Q: The target is a recombinase family protein from Bacillaceae.

Target sequence: MKNNRKVIGLYTRVSSGQKAQFGQGMEQKIGIRVAKELFGQDIDIKFYVDEGFGPKCNTERNQMLKDVKQCKLDAVITYCVSRISNTFSHALKVVKEIHYSNVRFISIIEGEYTPLKLNREFKILEVLAQLERKDHAERIKKGDCV

Starting minibinder sequence: SDAAHQQILANFFRQLRREGATPAEIREQGALMVKLKHKLLMERAAQAQAGPEALREVEREVRRLARIVARALDEVLNNQ

The two are predicted to dock like this:
């Protein structure tokens, strides 16, 4: 009869060459505080932690996105959007997937991506993604030494 | 190319104008774009423990975007 406790996904990323306590500890503490302020003290927090940077350093992000699609999370919290992806094209895709799954997306630095904020900032992210794609296409077209 | 980027940005700003945005609001969107690019690149560099050379590359890329945004804003808002 009563609704289930809210389940909050807290995503963090640490550099493989940097101690977790310098970055991850602060981001986790702030993320826990933000989760409790938004959703109350009686919540479940599921931690997703990736180490390092590069195409093989996204296992926990990918699991979190799978959990989003399976409706296992009520919200996702991360410190900033760049923790999710280092390209604007992929960041846009991720935020859209979370939004379309009816899961709230909160960036500690950028704020919650409400419908109004999403409308404003998606346009900017789409333009940045377009610039990235244009640079990439022009590099390929020039027929560099390869 | 910078010219292709300027065209993309000018089209974006013209669309904002068609939607009723004021010149001040359009300039604010340009500034926000540069700020978002800077924050994303700086956070990536910090995660990678980047040295001074990589941080200089971030600044060069942000300055490139800022210059192109300024040209696109000038084209759209002050074109003569």
């Amino acid at each position: 009869m009563k609704n289930n406790r809210k389940v909050i996904g807290l995503y963090t990323r640490v550099s493989s060459g940097q101690k977790a306590q310098f970055g991850q500890g602060m981001e986790q503490k702030i993320g826990i505080r933000v989760a409790k302020e938004l959703f109350g003290q009686d919540i479940d927090i599921k931690f997703y932690v990736d180490e390092g940077f590069g195409p093989k350093c996204n296992t926990e992000r990918n699991q979190m996105l799978k959990d989003v699609k399976q409706c296992k999370l009520d919200a996702v919290i991360t410190y900033c959007v760049s923790r999710i992806s280092n390209t604007f094209s992929h960041a846009l895709k991720v935020v859209k997937e979370i939004h379309y799954s009816n899961v709230r997306f909160i960036s500690i630095i950028e704020g919650e991506y409400t419908p109004l904020k999403l409308n404003r900032e998606f346009k900017i992210l789409e333009v940045l993604a377009q610039l990235e794609r244009k640079d990439h296409a022009e590099r390929i077209k020039k027929g560099d030494c390869v | 190319s910078d010219a292709a980027h300027q065209q993309i940005l000018a089209n974006f700003f013209r669309q904002l104008r068609r939607e009723g945005a004021t010149p001040a609001e359009i300039r604010e969107q340009g500034a926000l774009m540069v700020k978002l690019k800077h924050k994303l690149l700086m956070e990536r560099a910090a995660q990678a423990q980047a040295g001074p050379e990589a941080l200089r590359e971030v600044e060069r890329e942000v300055r490139r975007l800022a210059r192109i945004v300024a040209r696109a804003l000038d084209e759209v808002l002050n074109n003569q």

All structures here are predicted, and every binding outcome is inferred from them rather than measured.

The first variant is L to G at position 36, in the binder's second helix, where the leucine only grazes target E121 and I124. Does it improve recognition of the target?

A: No, predicted recognition worsens, and the starting design remains the running best. No reliable bound arrangement emerges, so there are no new contacts to interpret. Glycine removes a hydrophobic side chain and tends to destabilize helices, and either effect could matter.

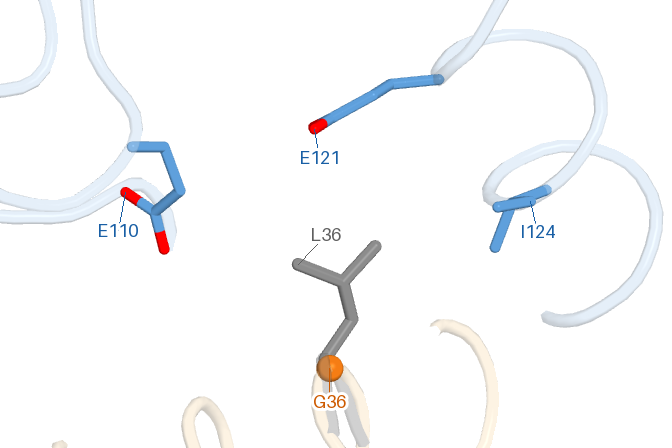
L to G at position 36 near target E110, E121 and I124, with the old side chain gray, the new one orange and target residues blue. Each close-up shows one of several predicted models, with close polar atoms joined by dashes; the text follows the consensus of the predictions, so the two can differ.

Q: Next come L to I at position 9, in the first helix, and L to I at position 40, in the second. The leucines touch target L131 and F88, respectively. Is the pair positive, negative or null for affinity?

A: Strongly positive in the prediction, and this becomes the running best. Each isoleucine keeps the leucine's partner, while binder K39 reaches target F88 and binder R44 forms a salt bridge with target E132. Branching closer to the backbone may adjust how the helices sit, but neither substitution can take the credit alone.

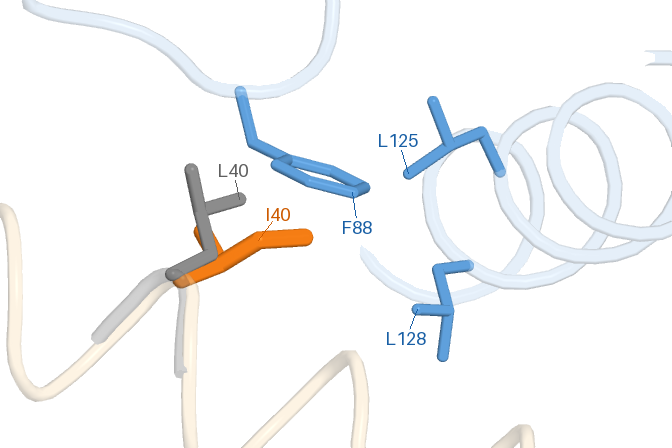
L to I at position 40, with target F88, L125 and L128.

Q: Binder M33, in the second helix, lies against target I124, V127 and L128. True or false: M to W at position 33 would favor binding.

A: False; it is predicted to disfavor binding. Tryptophan touches the same residues, but binder A4, I8 and F12 lose their respective contacts with target K134, Q130 and V127. The rigid ring may hold the first helix away from the surface.

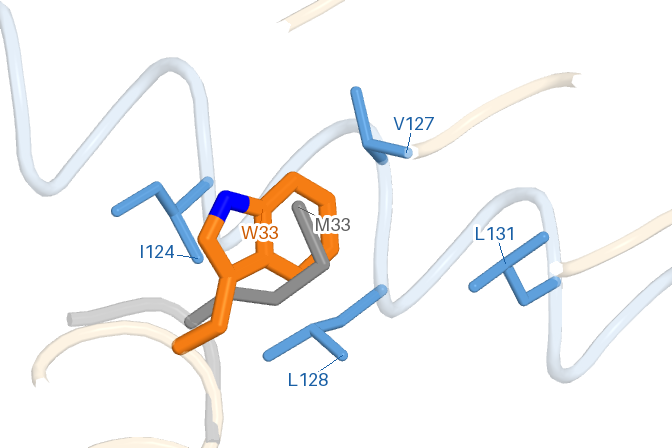
M to W at position 33, with target I124, V127, L128 and L131.

Q: Farther along that second helix, binder E43 rests against target S82. Is E to I at position 43 deleterious to binding?

A: Yes, severely so in the prediction. Isoleucine meets target I109 instead, and binder L36 and K39 both lose target F88. This edge of the site may need a polar side chain to keep the helix in place.

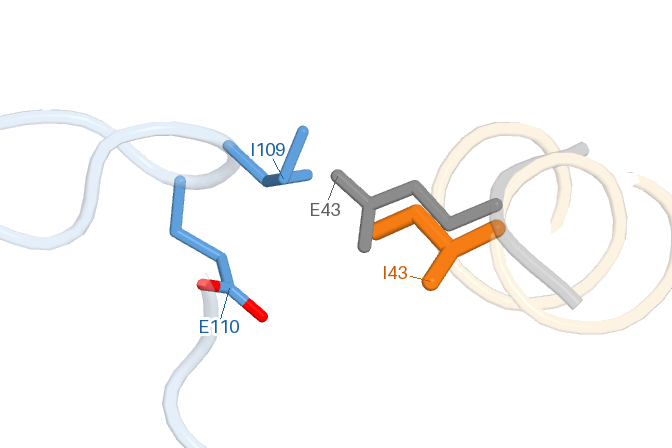
E to I at position 43, with target I109 and E110.

Q: Binder K39, also in the second helix, touches target F88 and forms a salt bridge with target E110. Could K to L at position 39 cost some grip?

A: No, the predicted grip tightens, making this the running best. Leucine gives up the salt bridge but keeps target F88, and binder E43 gains contact with target T87. A fully nonpolar neighbor probably suits the aromatic ring well enough to outweigh the lost charge pair.

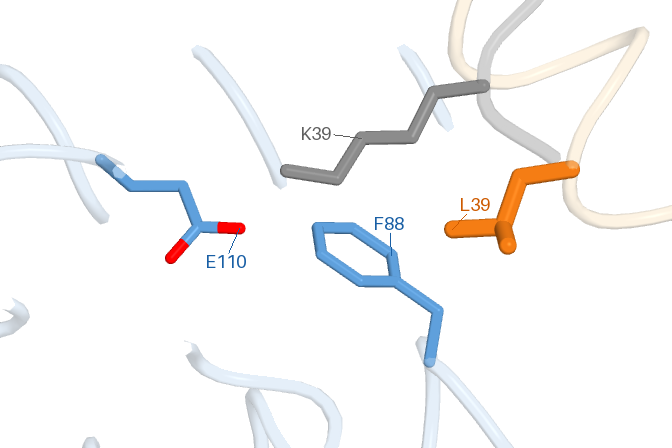
K to L at position 39, with target F88 and E110.

Q: Binder L36 now sits against target F88 and I124. Does L to M at position 36 confer improved recognition?

A: No; predicted recognition is essentially unaffected, so leucine stays. Methionine keeps both partners and also reaches target L125. The cost of ordering a more flexible chain may offset that gain.

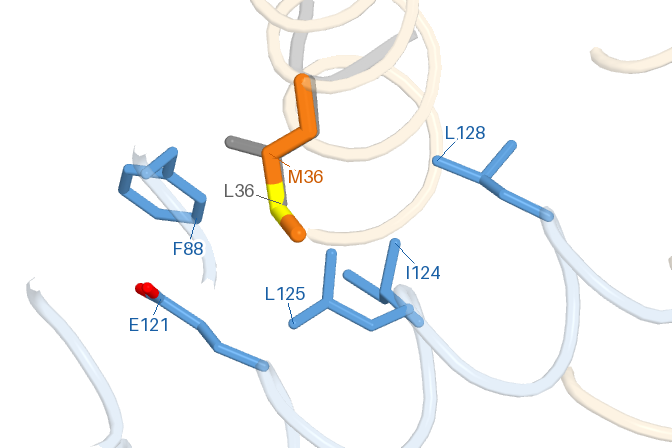
L to M at position 36, with target F88, I124 and L125.

Q: Binder V34, in the second helix, has no consistent contact with the target. How does V to I at position 34 rate for affinity?

A: Null, most likely, according to the prediction, and valine stays. Isoleucine finds no lasting partner either, as might be expected of a conservative change away from the binding face.

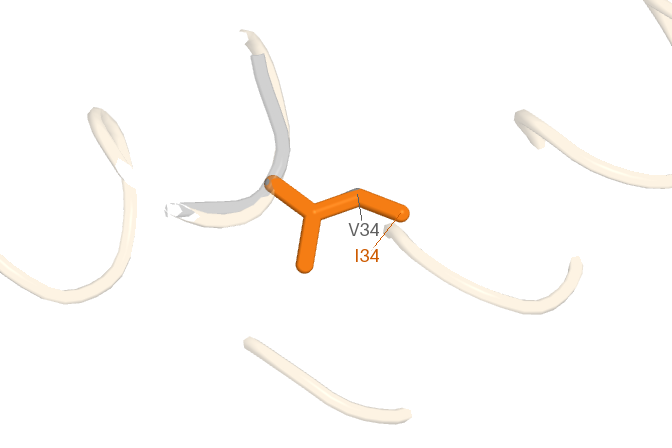
V to I at position 34, with no target residue close enough to show.

Q: In the first helix, binder L16 leans on target R120. True or false: L to W at position 16 would favor binding.

A: False; modelled binding is weaker. Tryptophan still touches target R120, but binder Q29 trades that arginine for target I124. The larger ring may disturb the packing around the arginine.

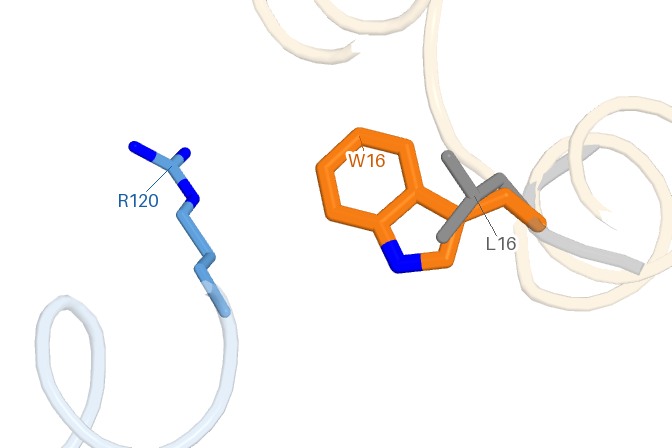
L to W at position 16, with target R120.

Q: Binder I40 only brushes target L125 and L128. Is I to F at position 40 deleterious?

A: Yes, predicted binding is far worse. The ring reaches target V81, S82, S85, N86, T87, F88, A91 and L125, and binder E43 pairs with target R83. However, binder L36 and L39 lose target F88, and L36 also loses target I124. The added bulk seems to displace packing that matters more than the new contacts.

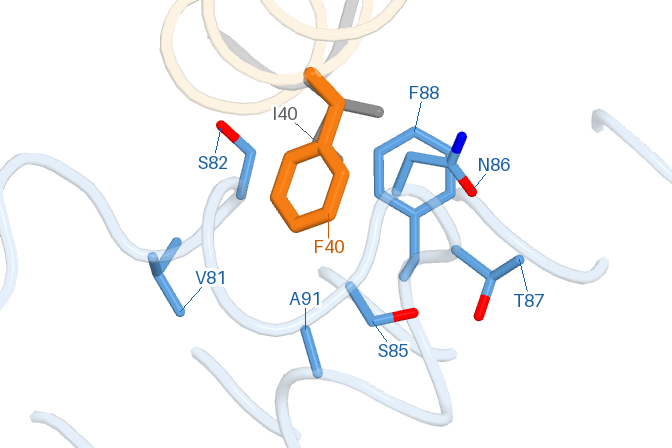
I to F at position 40, with target V81, S82, S85 through F88, and A91.

Q: Binder F12, in the first helix, covers target K123, I124 and V127. Could F to Q at position 12 loosen the grip?

A: No, the predicted grip stays about as before, and phenylalanine is retained. Glutamine touches target K123 and V127 and hydrogen bonds to the K123 backbone, while binder Q29 bonds to the backbone of target R120. These polar contacts may compensate for lost packing, including that of binder M33 with target L128.

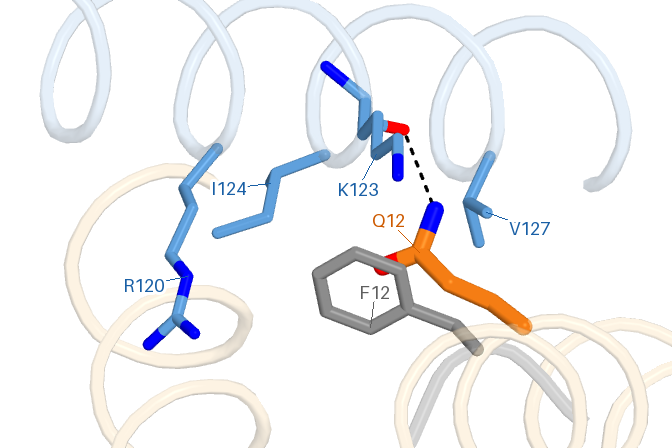
F to Q at position 12, with target R120, K123, I124 and V127.

Q: Binder R44, in the second helix, holds the salt bridge to target E132. Does R to F at position 44 improve recognition?

A: No, predicted recognition worsens sharply. Phenylalanine settles against target S82, N86 and T87, the binder shifts, and its L36 and L39 leave target F88. The charge pair probably helps set the binder's position, which a neutral ring cannot do in the same way.

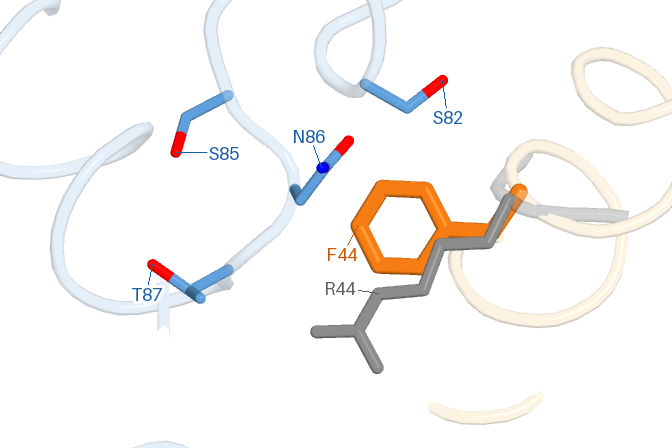
R to F at position 44, with target S82, S85, N86 and T87.

Q: On the same helix, binder K37 lies along target L128. Is K to F at position 37 positive, negative or null for affinity?

A: Negative, most likely, and by a large predicted margin. Phenylalanine keeps target L128 and adds target F88, so the contacts do not explain the drop.

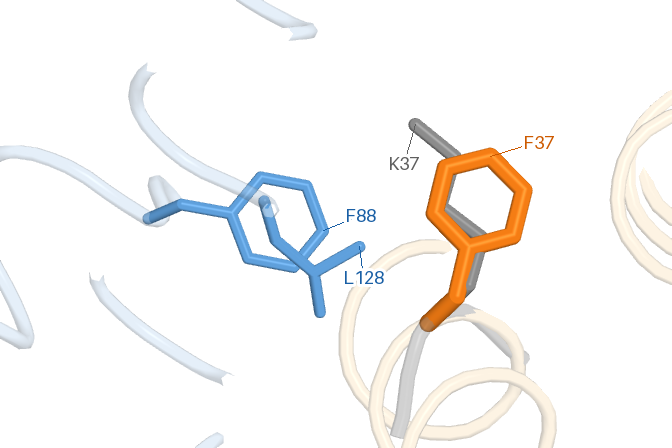
K to F at position 37, with target F88 and L128.

Q: Take F to V at position 12 with E to V at position 43. Binder F12 touches target K123, I124 and V127, while E43 touches target T87 and hydrogen bonds to the backbone of target F88. True or false: the pair would favor binding.

A: False; it is expected to disfavor binding heavily. Binder V12 merely skims target V127, and binder V43 hardly reaches target N86. Valine is short and its side chain cannot hydrogen bond, which plausibly weakens both sites, though the two effects cannot be separated.

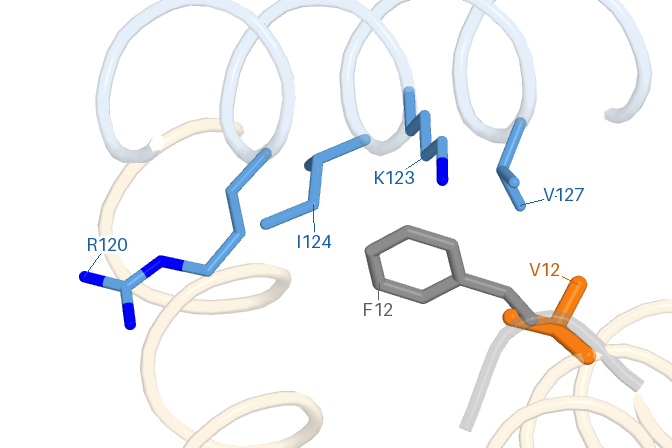
F to V at position 12, with target R120, K123, I124 and V127.

Q: Another variant combines I to Y at position 8 with E to W at position 43. Binder I8, in the first helix, meets target Q130 and L131, and E43 holds the target loop at T87 and F88. Is this deleterious?

A: Yes, highly deleterious in the prediction. Tyrosine adds target V127 and K134, and tryptophan spreads over target V81, S82 and N86 through F88. Yet the backbone hydrogen bond disappears, and binder H5, F12 and L16 each lose contact with a partner. The rings may unseat the binder, but neither can be blamed alone.

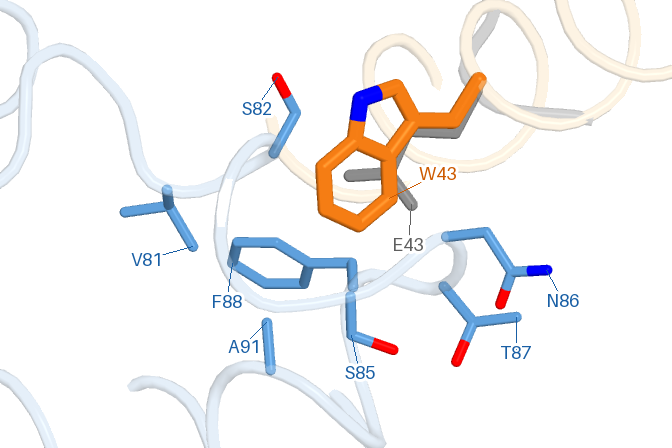
E to W at position 43, with target V81, S82, S85 through F88, and A91.

Q: Binder Q29, in the second helix, rests beside target R120. Could Q to R at position 29 cost some grip?

A: Yes, the modelled grip loosens. The new arginine touches target R120 and I124, bringing two positive charges close together. The binder shifts, and its L16 loses target R120, which suggests repulsion as the cause.

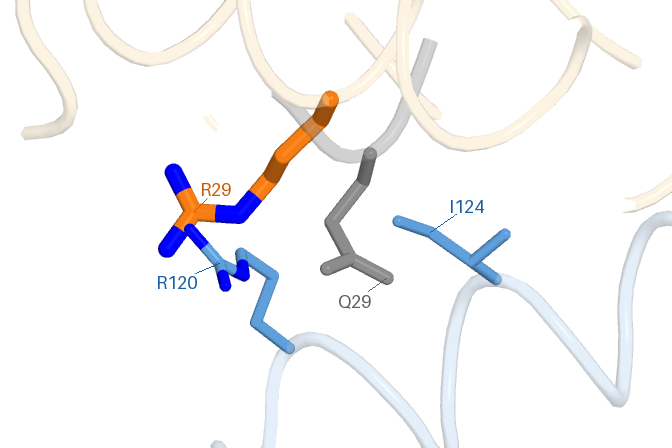
Q to R at position 29, with target R120 and I124.

Q: Consider H to W at position 5 with I to Y at position 40. Binder H5, in the first helix, touches target L131 and K134 and hydrogen bonds to target D135, while I40 grazes target L125 and L128. Does recognition improve?

A: No, predicted recognition is far worse. Tryptophan hydrogen bonds to target D135 and the L131 backbone, and tyrosine to the backbone of target S85 and T87. But the binder moves, with its L16 and Q29 leaving target R120 and its L36 leaving target F88. A ring at position 40 is a likely contributor, given the phenylalanine result, although the tryptophan's share is unknown.

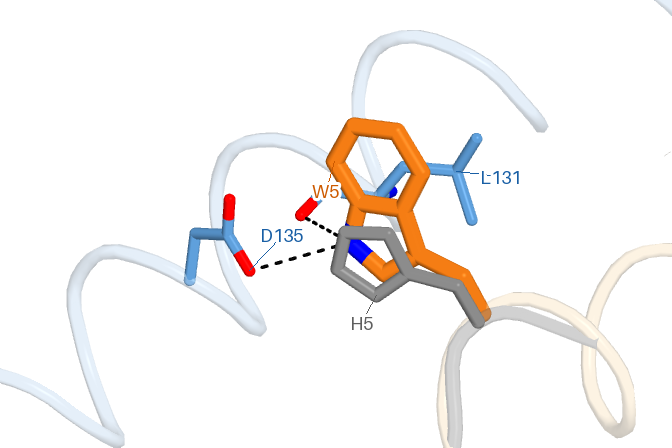
H to W at position 5, with target L131 and D135.

Q: Binder L36 still contacts target F88 and I124. How does L to F at position 36 rate for affinity?

A: Positive, by the prediction, and this becomes the running best. Phenylalanine keeps both partners and adds target E121 and L125. Binder E25 gains a salt bridge with target R120 and binder Q29 reaches target I124, though binder L32 and L39 lose target E121 and F88, respectively. The ring appears to fit this largely hydrophobic patch better than leucine does.

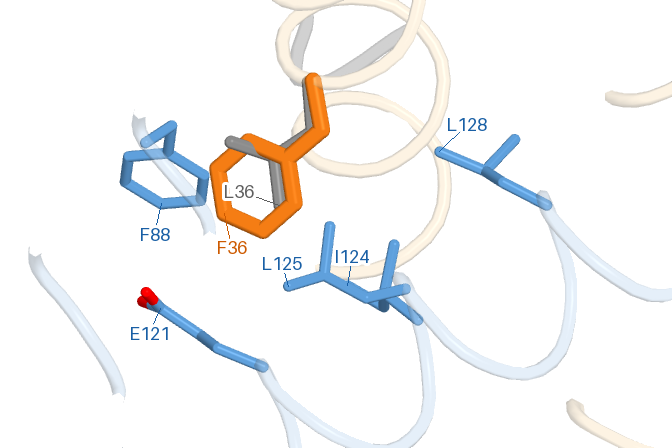
L to F at position 36, with target F88, E121, I124, L125 and L128.

Q: Binder E43 still touches target T87 and bonds to the backbone of target F88. True or false: E to P at position 43 would favor binding.

A: False; predicted binding falls steeply. Proline has no stable partner, the binder shifts, and its L16, E25 and Q29 all lose target R120. Besides removing the hydrogen bond, proline probably distorts the second helix.

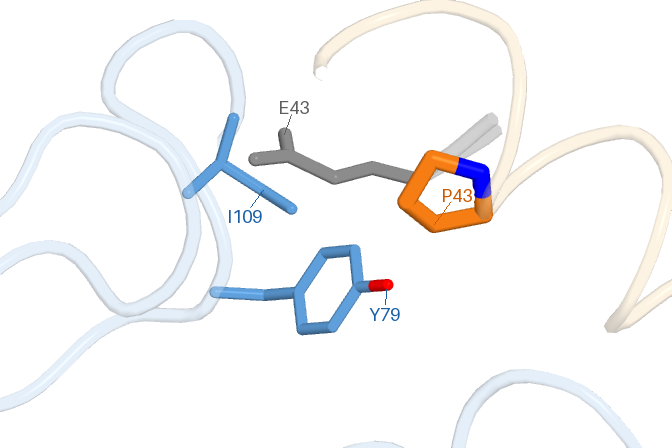
E to P at position 43, with target Y79 and I109.

Q: Now take L to I at position 16 with F to I at position 36. Binder L16 touches target R120, and F36 touches target F88, E121, I124 and L125. Is the pair deleterious?

A: No, it is about neutral in the prediction, and the running best stands. Binder I16 keeps target R120, and binder I36 meets target F88, I124 and L128. Binder L32 and L39 regain their partners, while binder E25 loses its salt bridge. These changes may balance, suggesting that position 36 need not be aromatic, at least alongside I16.

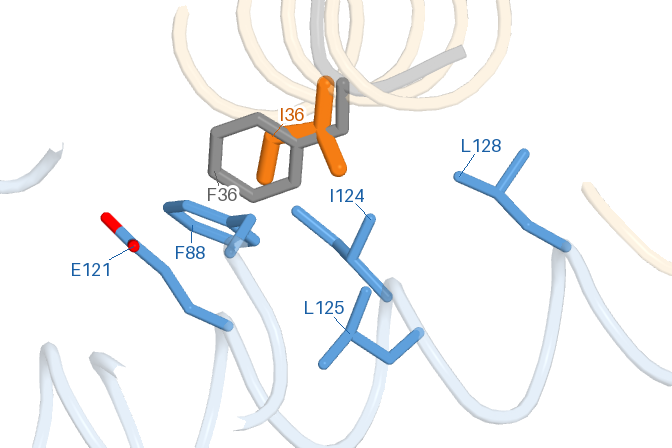
F to I at position 36, with target F88, E121, I124, L125 and L128.

Q: Which design ranks best overall?

A: The one carrying L to I at position 9, L to F at position 36, K to L at position 39 and L to I at position 40. Its predicted binding is far better than that of the starting design, and its interface is modelled with confidence.

Its sequence: SDAAHQQIIANFFRQLRREGATPAEIREQGALMVKFKHLILMERAAQAQAGPEALREVEREVRRLARIVARALDEVLNNQ

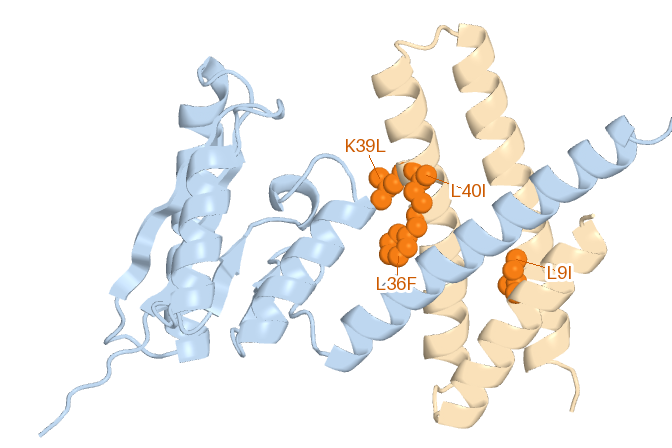
The whole final complex, with the target pale blue, the binder pale orange and side chains that differ from the start as orange spheres.

Q: What does this target want from a binder?

A: The predictions favor well-fitted hydrophobic contact along target I124, V127, L128 and L131, extending to F88 in the nearby loop. Binder I8, I9, F12, M33 and F36 supply much of it. Position 36 does best with phenylalanine, or with isoleucine alongside I16. Position 39 prefers leucine to lysine, and position 12 accepts glutamine as well as phenylalanine.

They also favor polar anchors around that core. Binder E43 bonds to the backbone of target F88 and binder R44 pairs with target E132, and every variant replacing either fares far worse. Binder H5 and R64 engage target D135, while binder E19 and E25 meet the positive charges of target K123 and R120.

The predictions argue against tryptophan at binder positions 16 and 33, aromatic rings at 37, 40 and 44, glycine at 36, proline at 43, and a positive charge at 29 beside target R120. Extra contacts alone are not enough, since bulky side chains that touch more of the target often displace the packing and polar anchors already in place.